# Nanobody mutants against a bacterial ParB/Sulfiredoxin domain-containing protein

Target, a bacterial ParB/Sulfiredoxin domain-containing protein: MRERIEKEKKMPKIPQIIKDVGFDFHWSEEKVWKLEVAITEMDIRELLWHFDVPFLDAKGERYNLTPREMMEHPDEHPEEHTRTLNADMRYPLDIMENKGRWLMLDGLHRLMKAYLNAEKSVRVRIIPRERIPEIVQ

Starting nanobody, numbered sequentially along the chain: EVQLVESGGGLVQAGGSLRLSCAASGSISSVLAVGWYRQAPGKQRVVVASISSLGKLNYSNSVKGRFTISRDNAKNTVYLQMNSLKPEDTAVYYCWLERFFFREYWGQGTQVTVSS

The two are predicted to dock like this:
């Protein structure tokens, strides 16, 4: 029984593209929020690559919808569109360098809303990789 | 492909008003932004005003309080109401539309000339 449960924990539904770009650790958003990190501004173009990765959910399944598809067809994805419209832009994005790019720890819907408002820069907190032990779960 | 057709330009005395219109052909669903740029003689084309897909309005500092951008979604038309015109507003005004992910479309431009 434990061996079957552990095999199922390998999350067979995670697309390879997410594994290729993603973090190799799990983190707590709450622990990230508790960090004291300065807010700075970043050109939104540094983050738009997220829009071609299936980070969103559709039809009751996880990681099967890209932000690009959702934004191009919002009527087909009302739940994710509503979450985007309701994103609270007062809070900066939390990002970390990973494999040569800035990868979102928290704030994908805020990024999408900023983009839909034609914002050219976004407020970010750049979390140093040395802080990973403080945020892992 | 989207085609943009501007109208409403012309010659006007300083202090006067003009209203520019831009009709878009075809579907403009999934439009990131629509708006107006202008290019004065010998200068770079610069943004004047825009409307985002979520309805956020943006104006350059030089036109705030004098120009008003609006959109009629049923007619696929964007308007620029230009009040209190100055000779410095003399330029070719271009309608502009950005579809998602860096696809831009431009009109051919309409001349606005403001005389003193």
């Amino acid at each position: 029984m434990r061996e079957r449960i552990e095999k199922e924990k390998k999350m067979p539904k995670i697309p390879q593209i997410i594994k290729d770009v993603g973090f190799d650790f799990h983190w707590s958003e709450e622990k990230v929020w508790k960090l004291e990190v300065a807010i700075t501004e970043m050109d939104i173009r540094e983050l738009l690559w997220h829009f071609d990765v299936p980070f969103l959910d559709a039809k009751g399944e996880r990681y099967n919808l890209t932000p690009r598809e959702m934004m191009e067809h919002p009527d087909e994805h009302p739940e994710e569109h509503t979450r985007t419209l309701n994103a609270d832009m007062r809070y900066p994005l939390d990002i970390m360098e990973n494999k040569g790019r800035w990868l979102m720890l928290d704030g994908l819907h805020r990024l999408m809303k900023a983009y839909l408002n034609a914002e050219k820069s976004v407020r970010v907190r750049i979390i140093p990789r040395e802080r990973i032990p403080e945020i892992v779960q | 492909e989207v085609q943009l057709v501007e109208s409403g330009g012309g010659l006007v005395q300083a202090g006067g008003s003009l209203r520019l219109s831009c009709a878009a052909s075809g579907s403009i669903s999934s439009v990131l932004a629509v708006g107006w740029y202008r290019q004065a003689p010998g200068k770079q084309r610069v943004v004047v005003a825009s409307i985002s897909s979520l309805g956020k309005l943006n104006y350059s500092n030089s036109v705030k309080g004098r120009f008003t951008i609006s959109r009629d979604n049923a007619k696929n038309t964007v308007y620029l109401q230009m009040n209190s015109l100055k000779p410095e507003d003399t330029a070719v005004y271009y309608c502009w539309l950005e579809r998602f992910f860096f696809r831009e479309y431009w009109g051919q431009g309409t001349q606005v000339t403001v005389s003193s």

All structures and outcomes here were predicted by computation, and none was tested experimentally.

## CDR2 and CDR3 around target Y115 and L116

The first mutant was S53Y/F101P. Binder S53 in CDR2 had hydrogen-bonded to the backbone of target L116. Binder F101 in CDR3 had rested against target F51, R68, M71, E72 and Y115, with a hydrogen bond from its backbone to Y115. The mutant ranked far worse than the starting design, which remained the baseline. No reliable binding pose emerged. Proline removes both the aromatic ring and the backbone NH, and tyrosine may have crowded position 53, so either change could have been responsible.

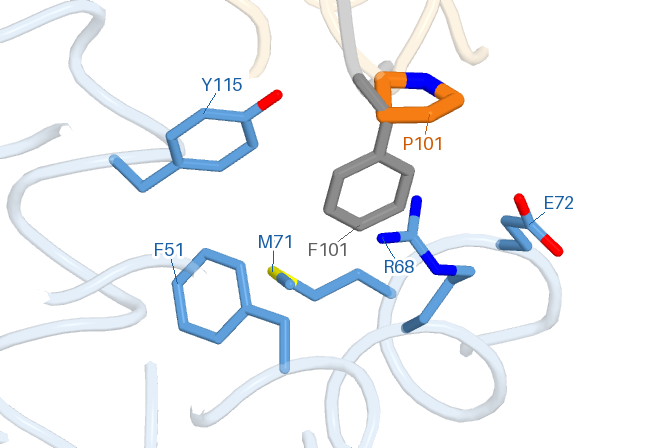
F101P is shown with target F51, R68, M71, E72 and Y115, with the old side chain in gray, the new one in orange and the target residues in blue. The close-ups each come from a single predicted structure, whose polar contacts are dashed; the text goes by what most predictions agree on, which may be fewer bonds.

## CDR1

S29A changed a binder serine that had no lasting contact with the target. It ranked about level with the baseline and was not kept. The alanine also stayed clear of the target, which probably explains the indifference.

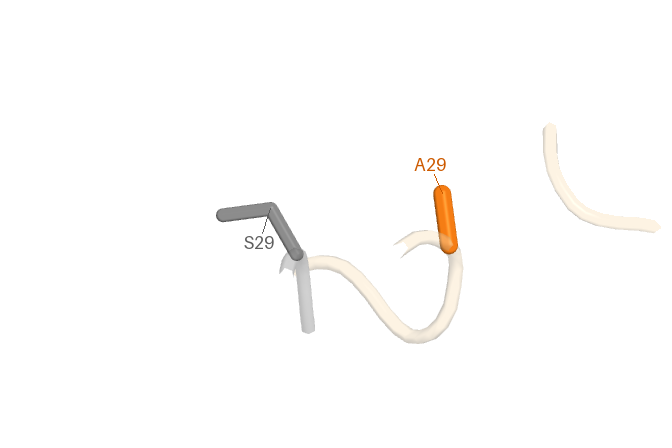
S29A is shown with the old binder laid onto the new pose and no target residue near enough to draw.

A33V enlarged a binder alanine that had only grazed target A118. The ranking was essentially unchanged, and the baseline stood. The valine settled against A118, while binder F101 lost contact with target M71. A small hydrophobic gain may have been offset by that loss, or may have been too minor to matter.

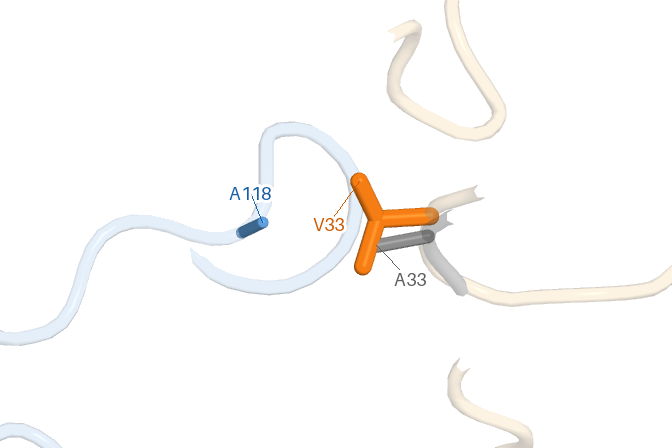
A33V is shown beside target A118.

## CDR2 and target L116 to E119

In S52A/N58R, binder S52 had touched and hydrogen-bonded to target N117, while binder N58 had no consistent partner. This mutant ranked better and became the baseline. A52 still touched N117, without the hydrogen bond. R58 hydrogen-bonded to the N117 backbone and formed a salt bridge with target E119. Nearby, binder S53 moved against target L116 and lost its original hydrogen bond, and both S53 and binder L54 now made backbone-to-backbone bonds with L116. Binder F101 lost contact with target M71 and E72. A long, positive arginine reaching an acidic loop residue is a plausible source of the gain, but the two changes were not separated.

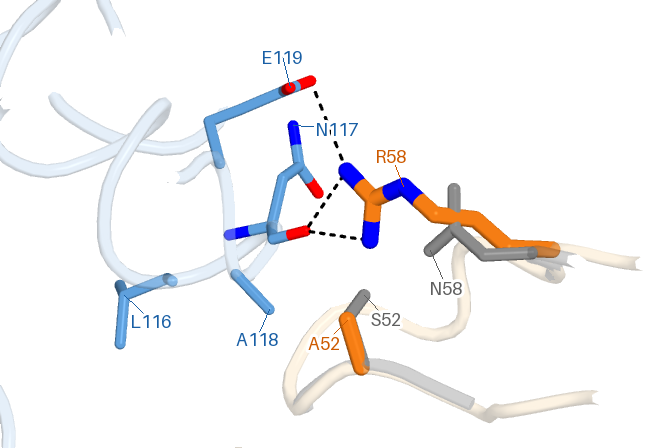
S52A/N58R is shown with target L116, N117, A118 and E119.

S53V replaced the binder serine that now lay against target L116 and shared a backbone hydrogen bond with it. The mutant ranked better, and the change was carried forward. V53 kept the packing against L116, although neither it nor binder L54 retained a backbone bond there. Contact with target E72 passed from binder F100 to F101. A compact nonpolar side chain probably suited the target leucine better than a hydroxyl did.

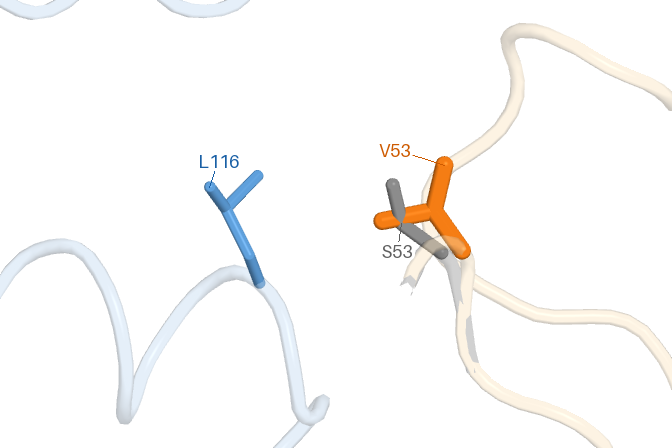
S53V is shown next to target L116.

## The CDR loops against the target helices

L32V/L54W changed two binder leucines. L32 had contacted target Y115 and L116, and L54 had contacted target L85 and L116. The pair ranked far worse and was dropped. The nanobody could not be placed with confidence, so there were no new contacts to interpret. Valine may have been too short at 32, or tryptophan too bulky at 54.

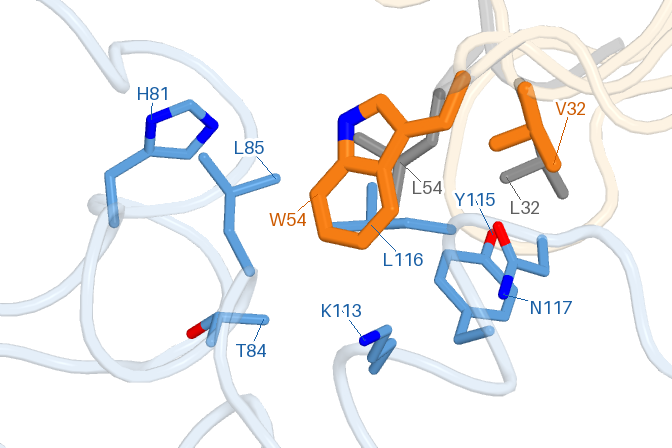
L32V/L54W is shown with target H81, T84, L85, K113, Y115, L116 and N117.

F101I/F102V exchanged two CDR3 rings for branched aliphatic side chains. In this baseline, binder F101 had touched target F51, R68, M71, E72 and Y115, with its backbone bonded to Y115, and binder F102 had lain against target R45 and L48. This mutant ranked far worse, leaving the baseline in place. I101 still reached F51, R68 and Y115 but lost M71, E72 and the hydrogen bond. V102 only brushed L48 and Y115. The smaller side chains apparently could not cover the helical surface that the rings had spanned.

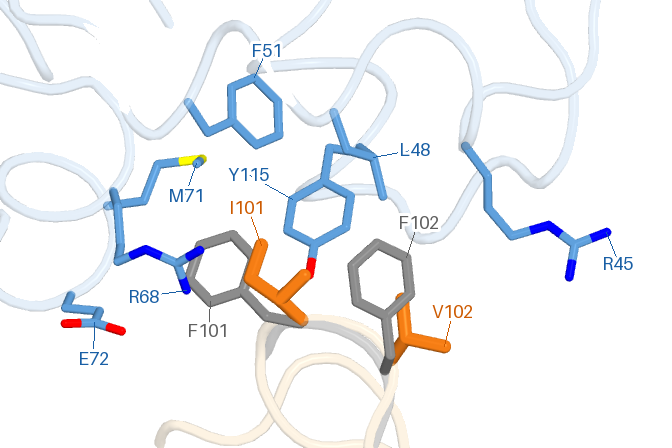
F101I/F102V is shown with target R45, L48, F51, R68, M71, E72 and Y115.

Next came L32M/F102Q. Binder L32 had sat against target Y115 and L116, and binder F102 against target R45 and L48. The ranking was far worse, and neither change was kept. M32 touched Y115 and target A118 but no longer L116, while Q102 held only R45. Both positions had thus lost a target leucine, which suggested a loss of hydrophobic packing without showing which change cost more.

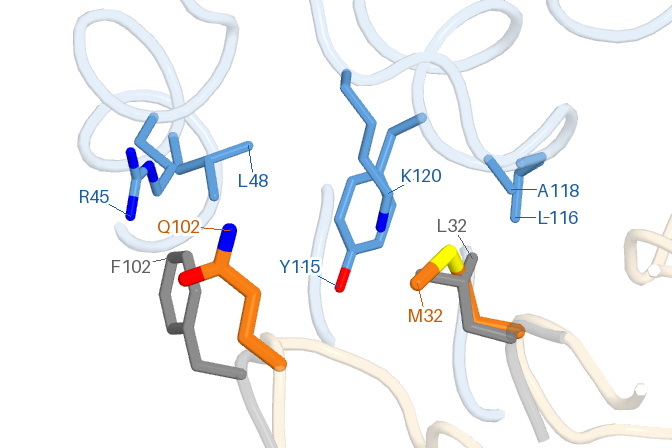
L32M/F102Q is shown with target R45, L48, Y115, L116, A118 and K120.

L54F/F100Y altered binder L54, which had touched target L85 and L116, and binder F100, which had touched target Y115 and L116. It ranked far worse than the baseline and was set aside. The prediction gave no trustworthy arrangement of the complex. As with the earlier tryptophan, a ring at 54 may not have fitted, though neither was tried alone. Placing a tyrosine hydroxyl in greasy surroundings at 100 could also have hurt.

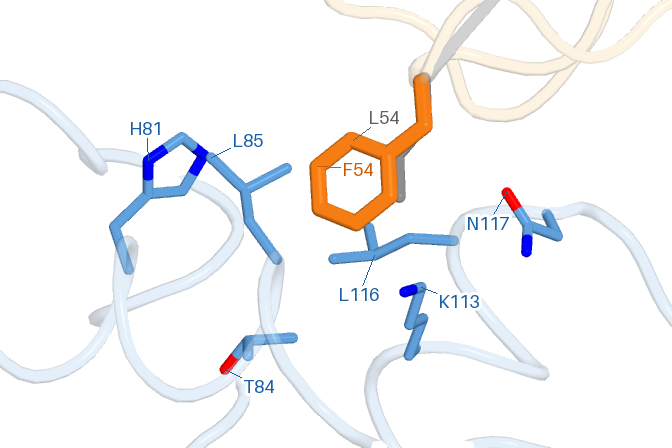
L54F is shown with target H81, T84, L85, K113, L116 and N117.

In A33D/F102V, binder A33 had been at the edge of contact with target A118, and binder F102 had covered target R45 and L48. The mutant ranked far worse and was discarded. D33 reached A118, but V102 made no stable contact. Every mutant lacking F102 had now fared badly, which pointed to a need for that ring, although each carried a second change. Here, a charge beside the nonpolar A118 may have added to the cost.

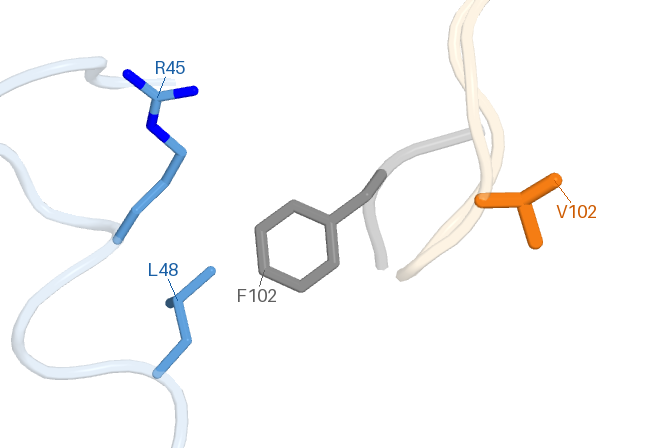
F102V is shown with target R45 and L48.

## CDR1 and CDR2 near target N117 and A118

A33V/L57I revisited binder A33, with its faint contact to target A118, and also changed binder L57, which had no regular target partner. The combination ranked better and became the new baseline. V33 rested against A118, and I57 remained out of contact. Binder F100 gained target M71 and E72 and left Y115, while binder F101 gave up E72. A33V alone had been neutral in the starting design, so the gain could have come from L57I, from the pairing, or from valine working with the altered CDR2. The contacts did not settle this.

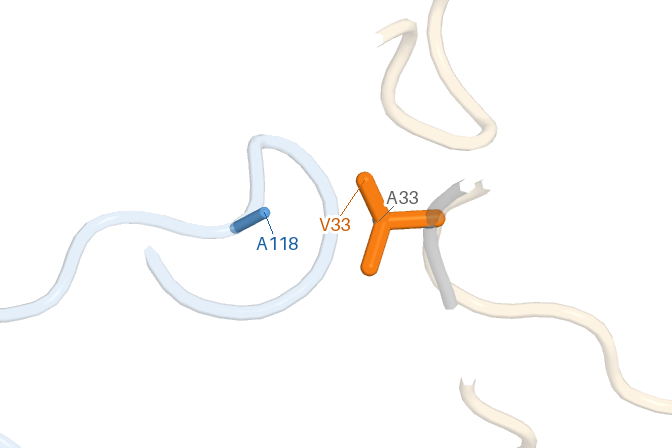
A33V is shown together with target A118.

S30N/A52S changed binder S30, which had skimmed target E72, and restored serine at binder position 52, where alanine had touched target N117. It ranked worse, so the baseline was retained. N30 hydrogen-bonded to the E72 backbone, S52 regained its hydrogen bond to N117, and binder F100 recovered target Y115. These added contacts did not explain the decline. One possibility is that the new bonds failed to repay the cost of stripping water from polar groups.

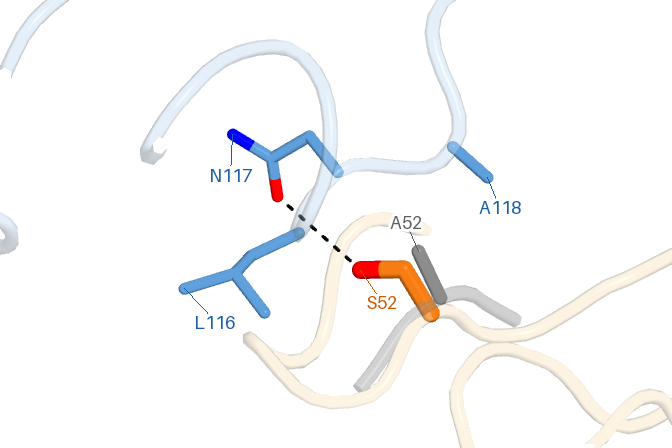
A52S is shown with target L116, N117 and A118.

## CDR1 and the CDR3 tip

For S30N/F100L, the old contacts were the light touch of binder S30 on target E72 and the packing of binder F100 against target M71, E72 and L116. The mutant ranked about the same as the baseline and was not adopted. N30 lay against E72, and L100 against E72 and target Y115. Binder F101 picked up M71 and E72, while binder F102 lost target R45. The neighboring ring seemed to compensate for the smaller residue at 100.

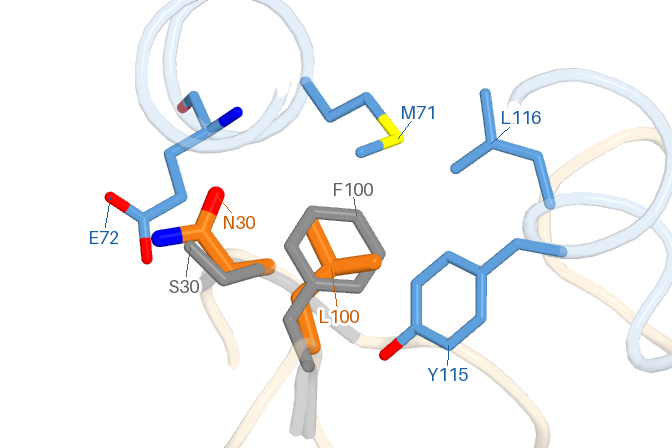
S30N/F100L is shown with target M71, E72, Y115 and L116.

S29A/F100L again replaced the binder ring that had touched target M71, E72 and L116, this time along with the noncontacting binder S29. There was no real change in ranking, and the baseline stayed. A29 remained off the target, L100 met target E72 and Y115, and F101 and F102 shifted as in the previous mutant. Leucine therefore appeared tolerable at 100. The matching results also suggested that S30N was roughly neutral, making A52S the likelier cause of the S30N/A52S decline.

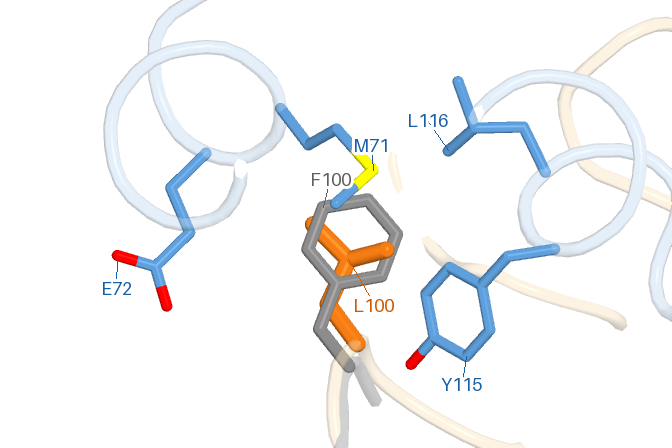
F100L is shown with target M71, E72, Y115 and L116.

V33I lengthened the binder valine that lay against target A118. It ranked on a par with the baseline, and valine was kept. I33 touched the same alanine and nothing new, so the extra carbon seemed to add little.

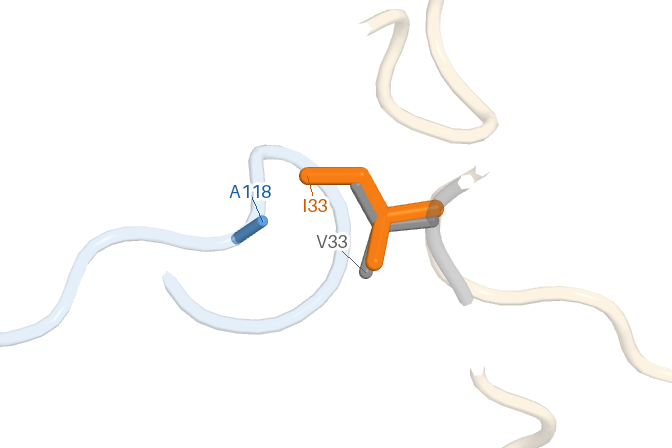
V33I is shown beside target A118.

## The whole interface

The best design overall carried A33V/S52A/S53V/L57I/N58R. It ranked far better than the starting nanobody, and its interface was predicted with confidence.

Final sequence: EVQLVESGGGLVQAGGSLRLSCAASGSISSVLVVGWYRQAPGKQRVVVASIAVLGKIRYSNSVKGRFTISRDNAKNTVYLQMNSLKPEDTAVYYCWLERFFFREYWGQGTQVTVSS

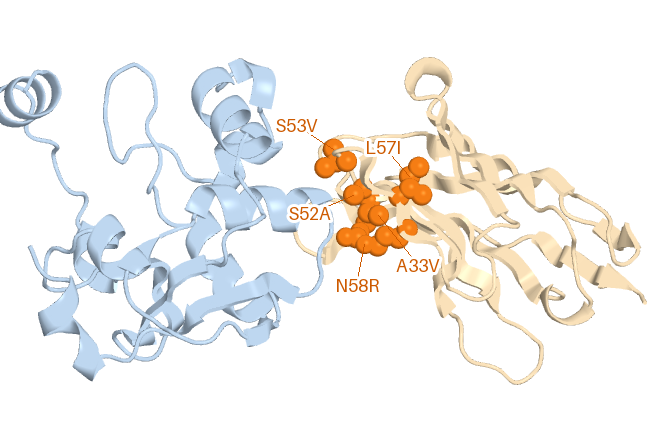
The final complex is shown with the target in pale blue, the binder in pale orange and the side chains that differ from the start as orange spheres.

On the target's helices, the predictions favored broad hydrophobic coverage from CDR3. Binder F101 lay against target F51, R68 and Y115, with a backbone hydrogen bond to Y115, and binder F102 covered target R45 and L48. Binder position 100 accepted phenylalanine or leucine. Around target L116, the preferred binder side chains were aliphatic: leucine at 32 and 54, and valine at 53, the only change that improved the ranking when tried alone.

Along target N117 to E119, the favored binder combination was alanine at 52, valine or isoleucine at 33, and positive K56 and R58 forming salt bridges with E119. Binder I57 belonged to this combination but had no direct contact.

The predictions argued against smaller or polar replacements for binder F101 and F102, aromatic bulk at 54, and a return to serine at 52. Each warning rests on paired changes, which also leave L32V, L32M, A33D, S53Y and F100Y under suspicion. Extra hydrogen bonds did not ensure a better ranking, and the designs predicted to do best combined well-fitted nonpolar side chains with positive charge facing target E119.